# Designing a minibinder for aminoglycoside phosphotransferase

The target is an aminoglycoside phosphotransferase from Alphaproteobacteria.

Target sequence: MLDNALRAFAERHAPHHQEIVQVAGDASFRRYYRLVDNPSRIVMDAPPDKEDSHPFVAIAGFLREHGVLAPQVLQADYEQGLFLLEDFGDITFARALQQGVAPERLYGAAVDALLTLQATPLEGGTVAHQRAFDPPLFAYEASLLTEWYIPGVMGYTLSGAEQAEFKRAFDELLRPILAQPQVLVHRDYHSRNLMWLEGQVGVLDFQDAVMGPITYDLASLLRDCYVAWDRPFRHAMMQQWLSGATQRLGYAPTWASFERAFDWMAIQRNLKAVGIFGRLALRDGKFAYLDDVPRTMGYVWETLARYPELGRLHTLLQRTIPPGTEPSSAQVAARQTGAL

Starting binder sequence: MRFRDIRNFRQIDDDFLDQFDEDLDNRGSRRGGFSRYDFMLFILYALQYAEDNGEMDDEIAALRREFRRNADDMGRRELFDIFRQIVRLILRQ

The predicted pose of the binder on its target:
Amino acid sequence: MLDNALRAFAERHAPHHQEIVQVAGDASFRRYYRLVDNPSRIVMDAPPDKEDSHPFVAIAGFLREHGVLAPQVLQADYEQGLFLLEDFGDITFARALQQGVAPERLYGAAVDALLTLQATPLEGGTVAHQRAFDPPLFAYEASLLTEWYIPGVMGYTLSGAEQAEFKRAFDELLRPILAQPQVLVHRDYHSRNLMWLEGQVGVLDFQDAVMGPITYDLASLLRDCYVAWDRPFRHAMMQQWLSGATQRLGYAPTWASFERAFDWMAIQRNLKAVGIFGRLALRDGKFAYLDDVPRTMGYVWETLARYPELGRLHTLLQRTIPPGTEPSSAQVAARQTGAL
Amino acid sequence: MRFRDIRNFRQIDDDFLDQFDEDLDNRGSRRGGFSRYDFMLFILYALQYAEDNGEMDDEIAALRREFRRNADDMGRRELFDIFRQIVRLILRQ
């Protein structure tokens, strides 16, 4: 499993390590290994033929320089694709909740860390500052819903006219989103990428950051696919964020204008998630996420009901994903494995 | 070459594409190149250009389907090869 290059790298840079343990991976080509030591370290293995890690190192350094707690990069071997990183340990937000840390304390700290990230210089010189959440990226994310979930899970074939209607509806959603103030956006600022470090928030998975709408990461944090929060809690965290955004970012909308901006961004994030769940089921055989779709669409229905100007999108979604008709993970799994 | 230059798609030619080949082969450089994610964005920019200019034909649509199905399993070289094919199809008339 471990190759000789990784073992040699560990011996060279952490000669006293007691053990090498693979940390839970993600869907990328990157693999992470803990060198058990005092202090422990992480080796990131990012094969250079699959991935370039210069953006990771540059963005990590930029974040740390500006007060965002990303892992320190201690050693970098770009030729072998091996990197020695600071180890943030194992206390995710989920574990911190289980250990009795108050949600308001965790998410209050995550809001504060987000504001620090958003306050970083907009011309920071990394590749993240040169790329954006823009119409091509938005269209790709919308295609997950219209090409995977609607046809493959719901069994609804979109006509050419309906495809054009969806494009128009998504353009109507997108235009005000793109008119929001632009900041550095993490893109995956949610409970699985946030570590609790005894009162501080460690931020992981920042390497795909872009410039984008000011509400993007807040929507990812508070409309999280993995942890559900009730409306009073989300409202309290939104109030905390807006107060900080006024002071630190000069963002001073009315509450109604901010809530609208947040809600429209959250619709986009939720519909992308439904599309992803469709692709995970149909391409990857990972059906369990489909059981989160009714709750996710429930958020979308509630939000769309508040904004008549999104009526085209609302009508199209009611037609193609009628409320209460979403197939369960078991139903879709039976179609793919037993009823062929 | 800057990331913003890729969005000015009308200026892409074979010399520009050859620069990507050099970047992909220069993995030990301290300057770096483009990440896997960057090449995914380049593909998206090329596809949008083709659609906006009425140049989305069956060959480009097939490459779009391949990308949309398989991108998560593709490394930098594979994603660049898709990008290059789309660009060349757009520029051939």

All structures here are computed, and every outcome is a prediction from the modelled interface rather than a measurement.

## Design 1: Y45L

Replacing Y45 with leucine in the binder's third helix is expected to hurt badly. The tyrosine hydrogen bonds to target D134 and rests against P136. Leucine has neither a hydroxyl nor a flat ring, and either loss might matter, but the model cannot place this binder reliably enough to show new contacts. The starting sequence remains the template, the best design so far and the basis for the next.

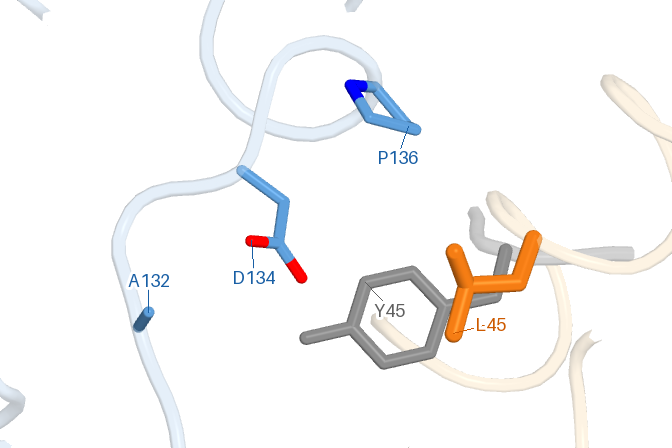
Y45L near target A132, D134 and P136, with the old side chain in gray, the new one in orange and target residues in blue. Dashes in these pictures mark polar contacts in a single prediction; the text follows the consensus of the predictions, so the two can differ.

## Design 2: Q48Y

With Q48Y, also in helix 3, the binder is predicted to bind more tightly. Glutamine reaches only target P136, whereas tyrosine spreads across P135, P136 and A139. A broad ring probably covers this nonpolar stretch of helix better than an amide can. Elsewhere, binder S35 gains a hydrogen bond to target R131, and binder R68 leaves target Y140. This design becomes the template.

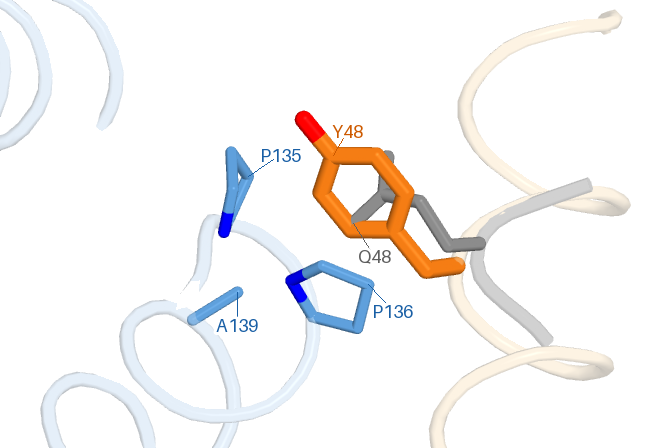
Q48Y beside target P135, P136 and A139.

## Design 3: R76L

R76L, in the binder's fifth helix, leaves the ranking about where it was. Leucine gives up arginine's hydrogen bond to the backbone of target P48, but still lies along K50, E51 and D52 and keeps the backbone-to-backbone bond with K50. That bond needs no particular side chain, which may explain the tolerance. The template keeps R76.

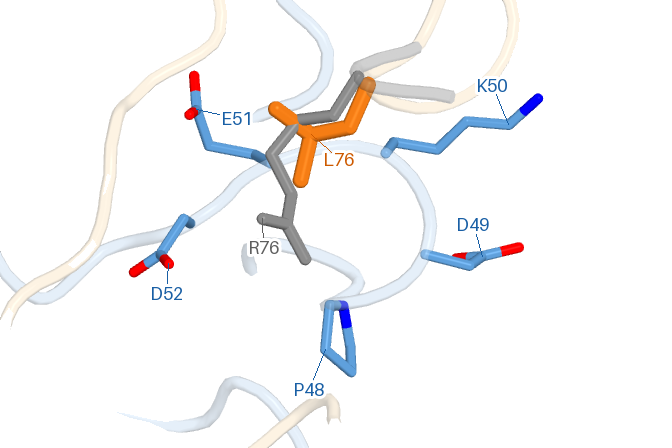
R76L with target P48 and the loop through D52.

## Design 4: R7I

The predicted effect of R7I, in binder helix 1, is neutral. Arginine's salt bridge to target D134 disappears, and isoleucine finds no lasting contact. Binder Y45 now hydrogen bonds to D134, perhaps compensating. The replacement is not kept.

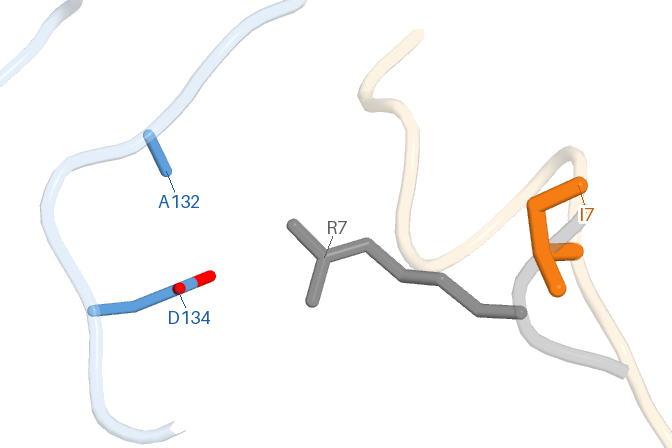
R7I near target A132 and D134.

## Design 5: R27P, M40F and R69Y

Together, R27P, M40F and R69Y rank higher than the template. In a binder loop, proline touches target P48 just as arginine does. In helix 3, phenylalanine meets target Y140, where methionine has no consistent partner. In helix 4, R69 only grazes target R283, whereas tyrosine lies against W148 and R283 and bonds to R283 through the backbone. Binder R64 also gains a salt bridge to target E147.

The new rings plausibly help by covering the target's aromatic side chains, though no single replacement can be credited. All three enter the template.

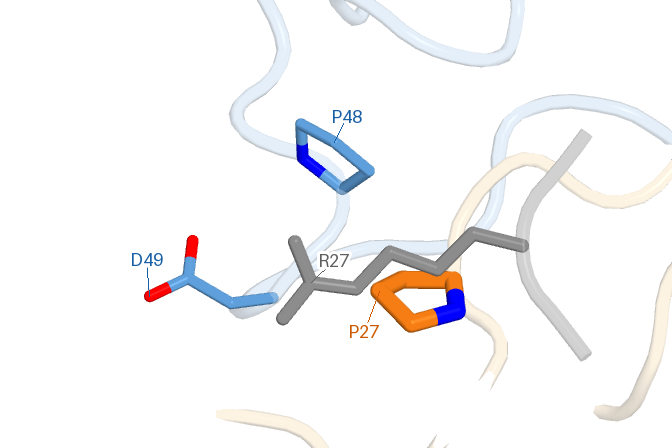
R27P beside target P48 and D49.

## Design 6: R68H

R68H, in binder helix 4, is expected neither to help nor to hurt. Arginine forms a salt bridge with target E147 and a backbone hydrogen bond to R283. The shorter, mostly uncharged histidine loses both and settles against target Y140. The new ring contact may offset the loss, and binder R64 offers E147 another partner. The template is unchanged.

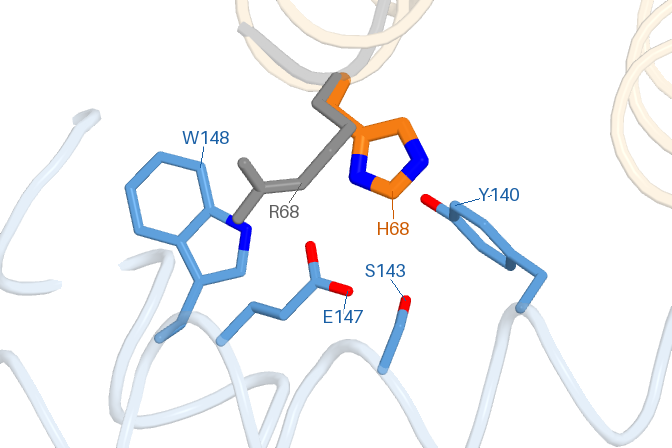
R68H among target Y140, S143, E147 and W148.

## Design 7: Y37F

By the model, Y37F leaves the binder about as likely to bind. This helix 3 tyrosine sits against target R131 and D208 and hydrogen bonds to R187. Phenylalanine cannot make that bond, but touches all three residues and V210 as well, suggesting that the ring matters more than its hydroxyl. Y37 stays.

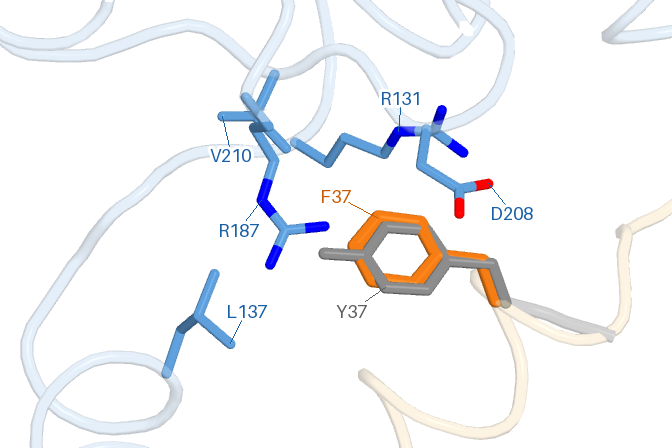
Y37F among target R131, L137, R187, D208 and V210.

## Design 8: L24I, E55L and R68H

Combining L24I, E55L and R68H makes no appreciable difference to the ranking. Binder positions 24, in helix 2, and 55, in a loop, have no stable contact with the target before or after. H68 again trades the bonds to target E147 and R283 for contact with Y140, much as it does alone. None is carried forward.

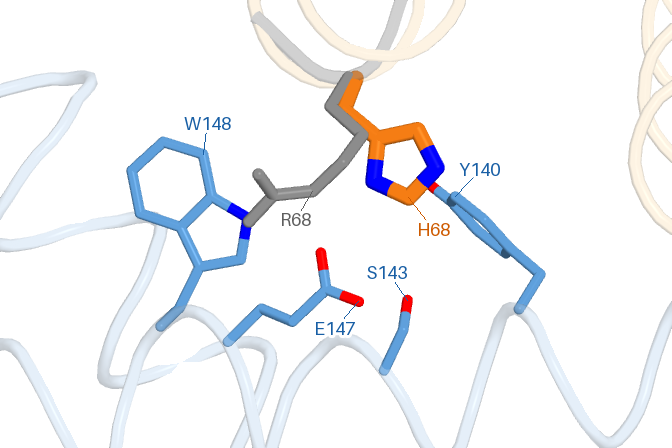
R68H with target Y140, S143, E147 and W148.

## Design 9: L44I, D72K and G75Y

The design with L44I, D72K and G75Y ranks level with the template. In binder helix 3, isoleucine keeps leucine's contacts with target L137 and Y140 and adds P136. In helix 4, D72K removes salt bridges to target R279 and R283, leaving lysine against R283 and D284. Tyrosine at loop position 75 leans on target F29 and K50, which glycine only brushes.

Added surface contact may balance the charge reversal, or the salt bridges may contribute little; this combination cannot tell us which. The template stands.

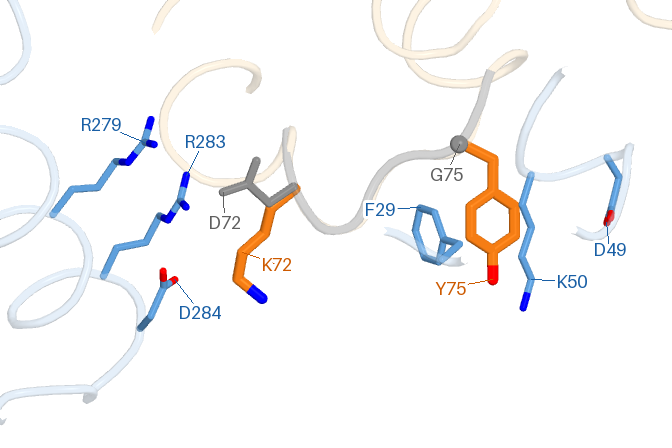
D72K and G75Y with target F29, D49, K50, R279, R283 and D284.

## Design 10: R76L

On the current template, R76L has no clear predicted effect. As before, leucine loses the bond to the backbone of target P48 but preserves the backbone bond with K50 and the contacts from K50 to D52. Target D52 loses its hydrogen bond with binder G33 and gains a salt bridge with binder R30, so this loop seems to accept alternative partners. R76 is retained.

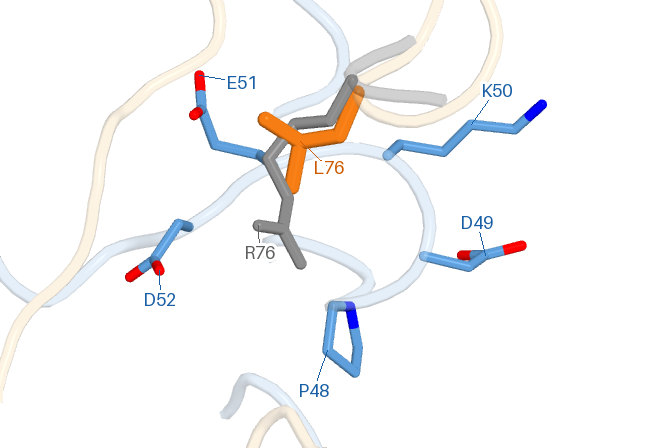
R76L alongside target P48, D49, K50, E51 and D52.

## Design 11: R2H, G33K and Y45F

With R2H, G33K and Y45F, the binder is predicted to bind about as tightly as the template. Near the binder's N-terminus, histidine hydrogen bonds to target Q130, which arginine scarcely reaches. Lysine at loop position 33 exchanges glycine's backbone bond to target D52 for contact with D52 and H54. F45 touches target P136 more lightly than tyrosine does.

The contrast with Y45L suggests that position 45 needs a ring more than a hydroxyl, although the accompanying replacements could mask a cost. None is adopted.

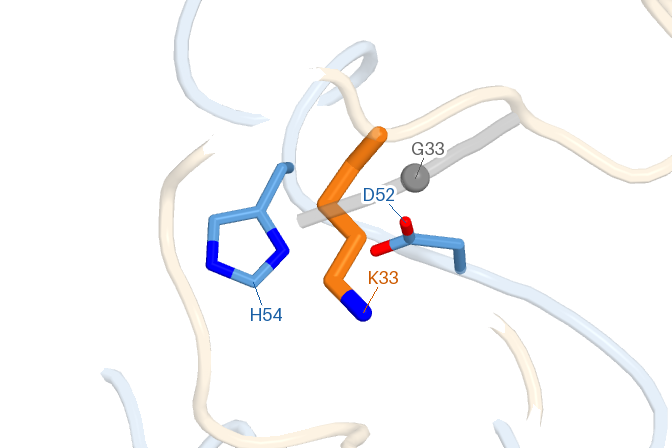
G33K beside target D52 and H54.

## Design 12: F34Y, Y37K and G75L

The predicted effect of F34Y, Y37K and G75L together is strongly negative. Binder loop residue 34 only skims target D52 with either ring, while L75 contacts target K50. Lysine at 37 forms a salt bridge with target D208, but loses the ring's contact with R131 and brings a positive charge close to R187. Binder R76 also loses its backbone bond with target K50.

Since phenylalanine is tolerated at 37, losing the ring and adding repulsion is a plausible cause, though Y37K is not tested alone. The template is kept.

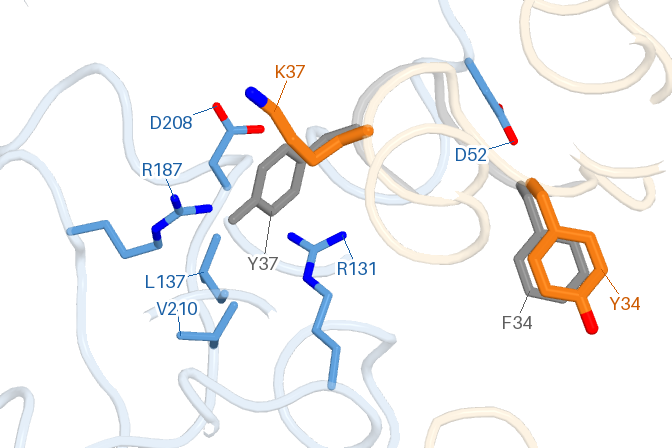
Y37K and F34Y with target D52, R131, L137, R187, D208 and V210.

## Design 13: R7Q

R7Q ranks alongside the template. The neutral glutamine cannot form arginine's salt bridge and makes only glancing contact with target D134. As with R7I, binder Y45 hydrogen bonds to that aspartate and may make up the difference. R7 remains.

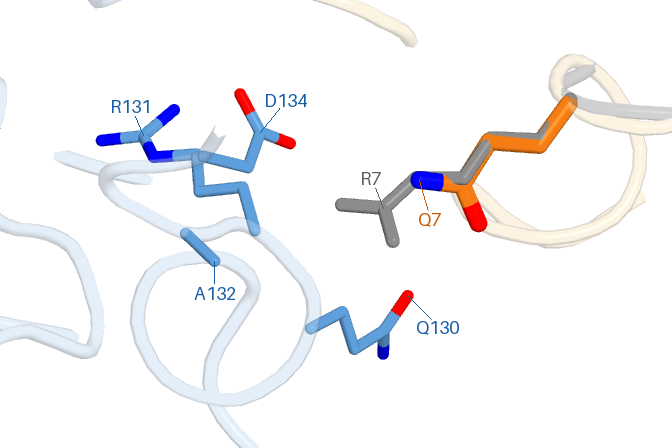
R7Q near target Q130, R131, A132 and D134.

## Design 14: R7K

Predicted binding is essentially unchanged by R7K. Lysine keeps the positive charge, yet bonds to the backbone of target Q130 instead of pairing with D134, which binder Y45 again picks up. With isoleucine, glutamine and lysine all tolerated, the salt bridge from position 7 appears dispensable. The template stays the same.

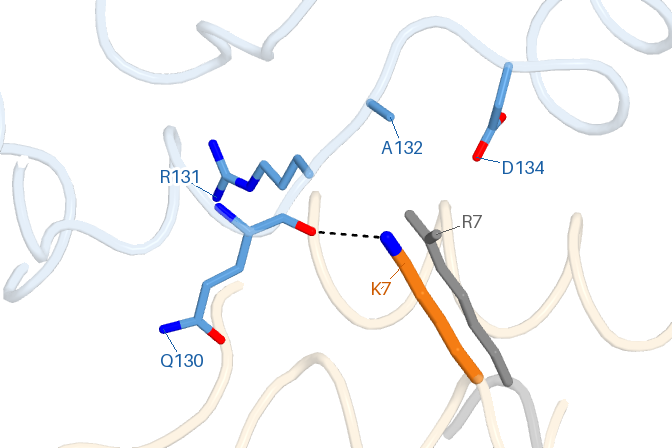
R7K near target Q130, R131, A132 and D134.

## Design 15: D72E

For D72E, the model expects neither gain nor loss. Aspartate forms salt bridges with target R279 and R283. The longer glutamate touches both but pairs only with R279, while binder D73 takes over R283. Both arginines thus retain acidic partners, which probably explains the even result. D72 is kept.

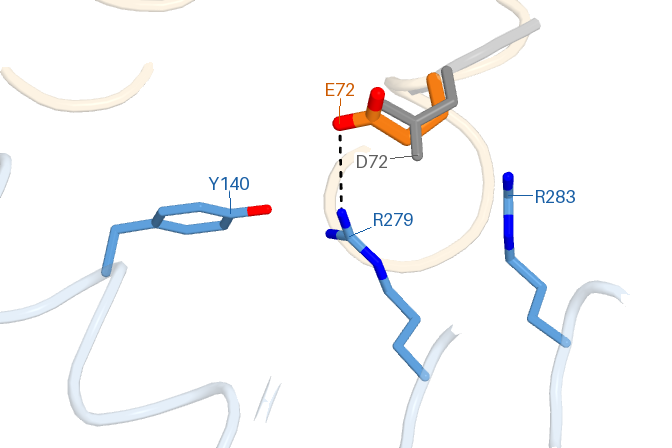
D72E with target Y140, R279 and R283.

## Design 16: F40M, Y48Q and G75S

With F40M, Y48Q and G75S, the binder is predicted to bind far more weakly. Methionine gives up target Y140 and just brushes L137. Glutamine retreats from target P135 and A139 to P136 alone, and S75 touches target K50. The salt bridge between binder R64 and target E147 also goes.

Two of these replacements remove rings introduced earlier. Design 2 supports a cost for Y48Q, but the shares of F40M and G75S are unresolved. The template is unchanged.

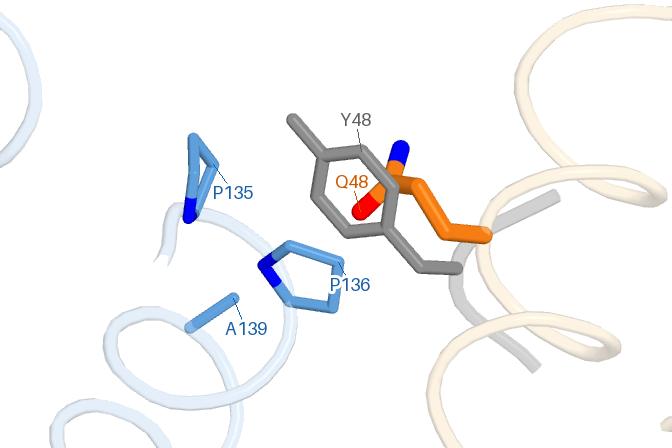
Y48Q beside target P135, P136 and A139.

## What the predictions favor

The best design overall is design 5, which carries R27P, M40F, Q48Y and R69Y and ranks far higher than the start.

Final binder sequence: MRFRDIRNFRQIDDDFLDQFDEDLDNPGSRRGGFSRYDFFLFILYALYYAEDNGEMDDEIAALRREFRYNADDMGRRELFDIFRQIVRLILRQ

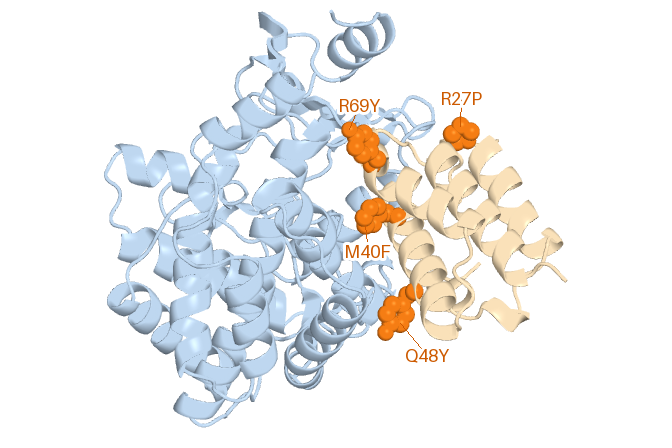
The final complex, with the target in pale blue, the binder in pale orange and side chains that differ from the start as orange spheres.

The predictions favor aromatic and nonpolar side chains along binder helix 3, covering target P135, P136, L137, A139 and Y140. Tyrosine at 48 has the most direct support, and position 45 appears to need a ring. Binder L41 and L44 supply aliphatic contact, while position 37 accepts tyrosine or phenylalanine near target R131, R187 and D208. Binder F40 against target Y140 and binder Y69 against target W148 and R283 are favored as part of a group.

Charged contacts look more negotiable. Binder R7, R68 and R76 can each be replaced at little predicted cost, and position 72 takes either acid, although none of these changes improves the ranking. The predictions argue against leucine at 45 and, less certainly, against a positive charge at 37 or removing the rings at 40 and 48 together.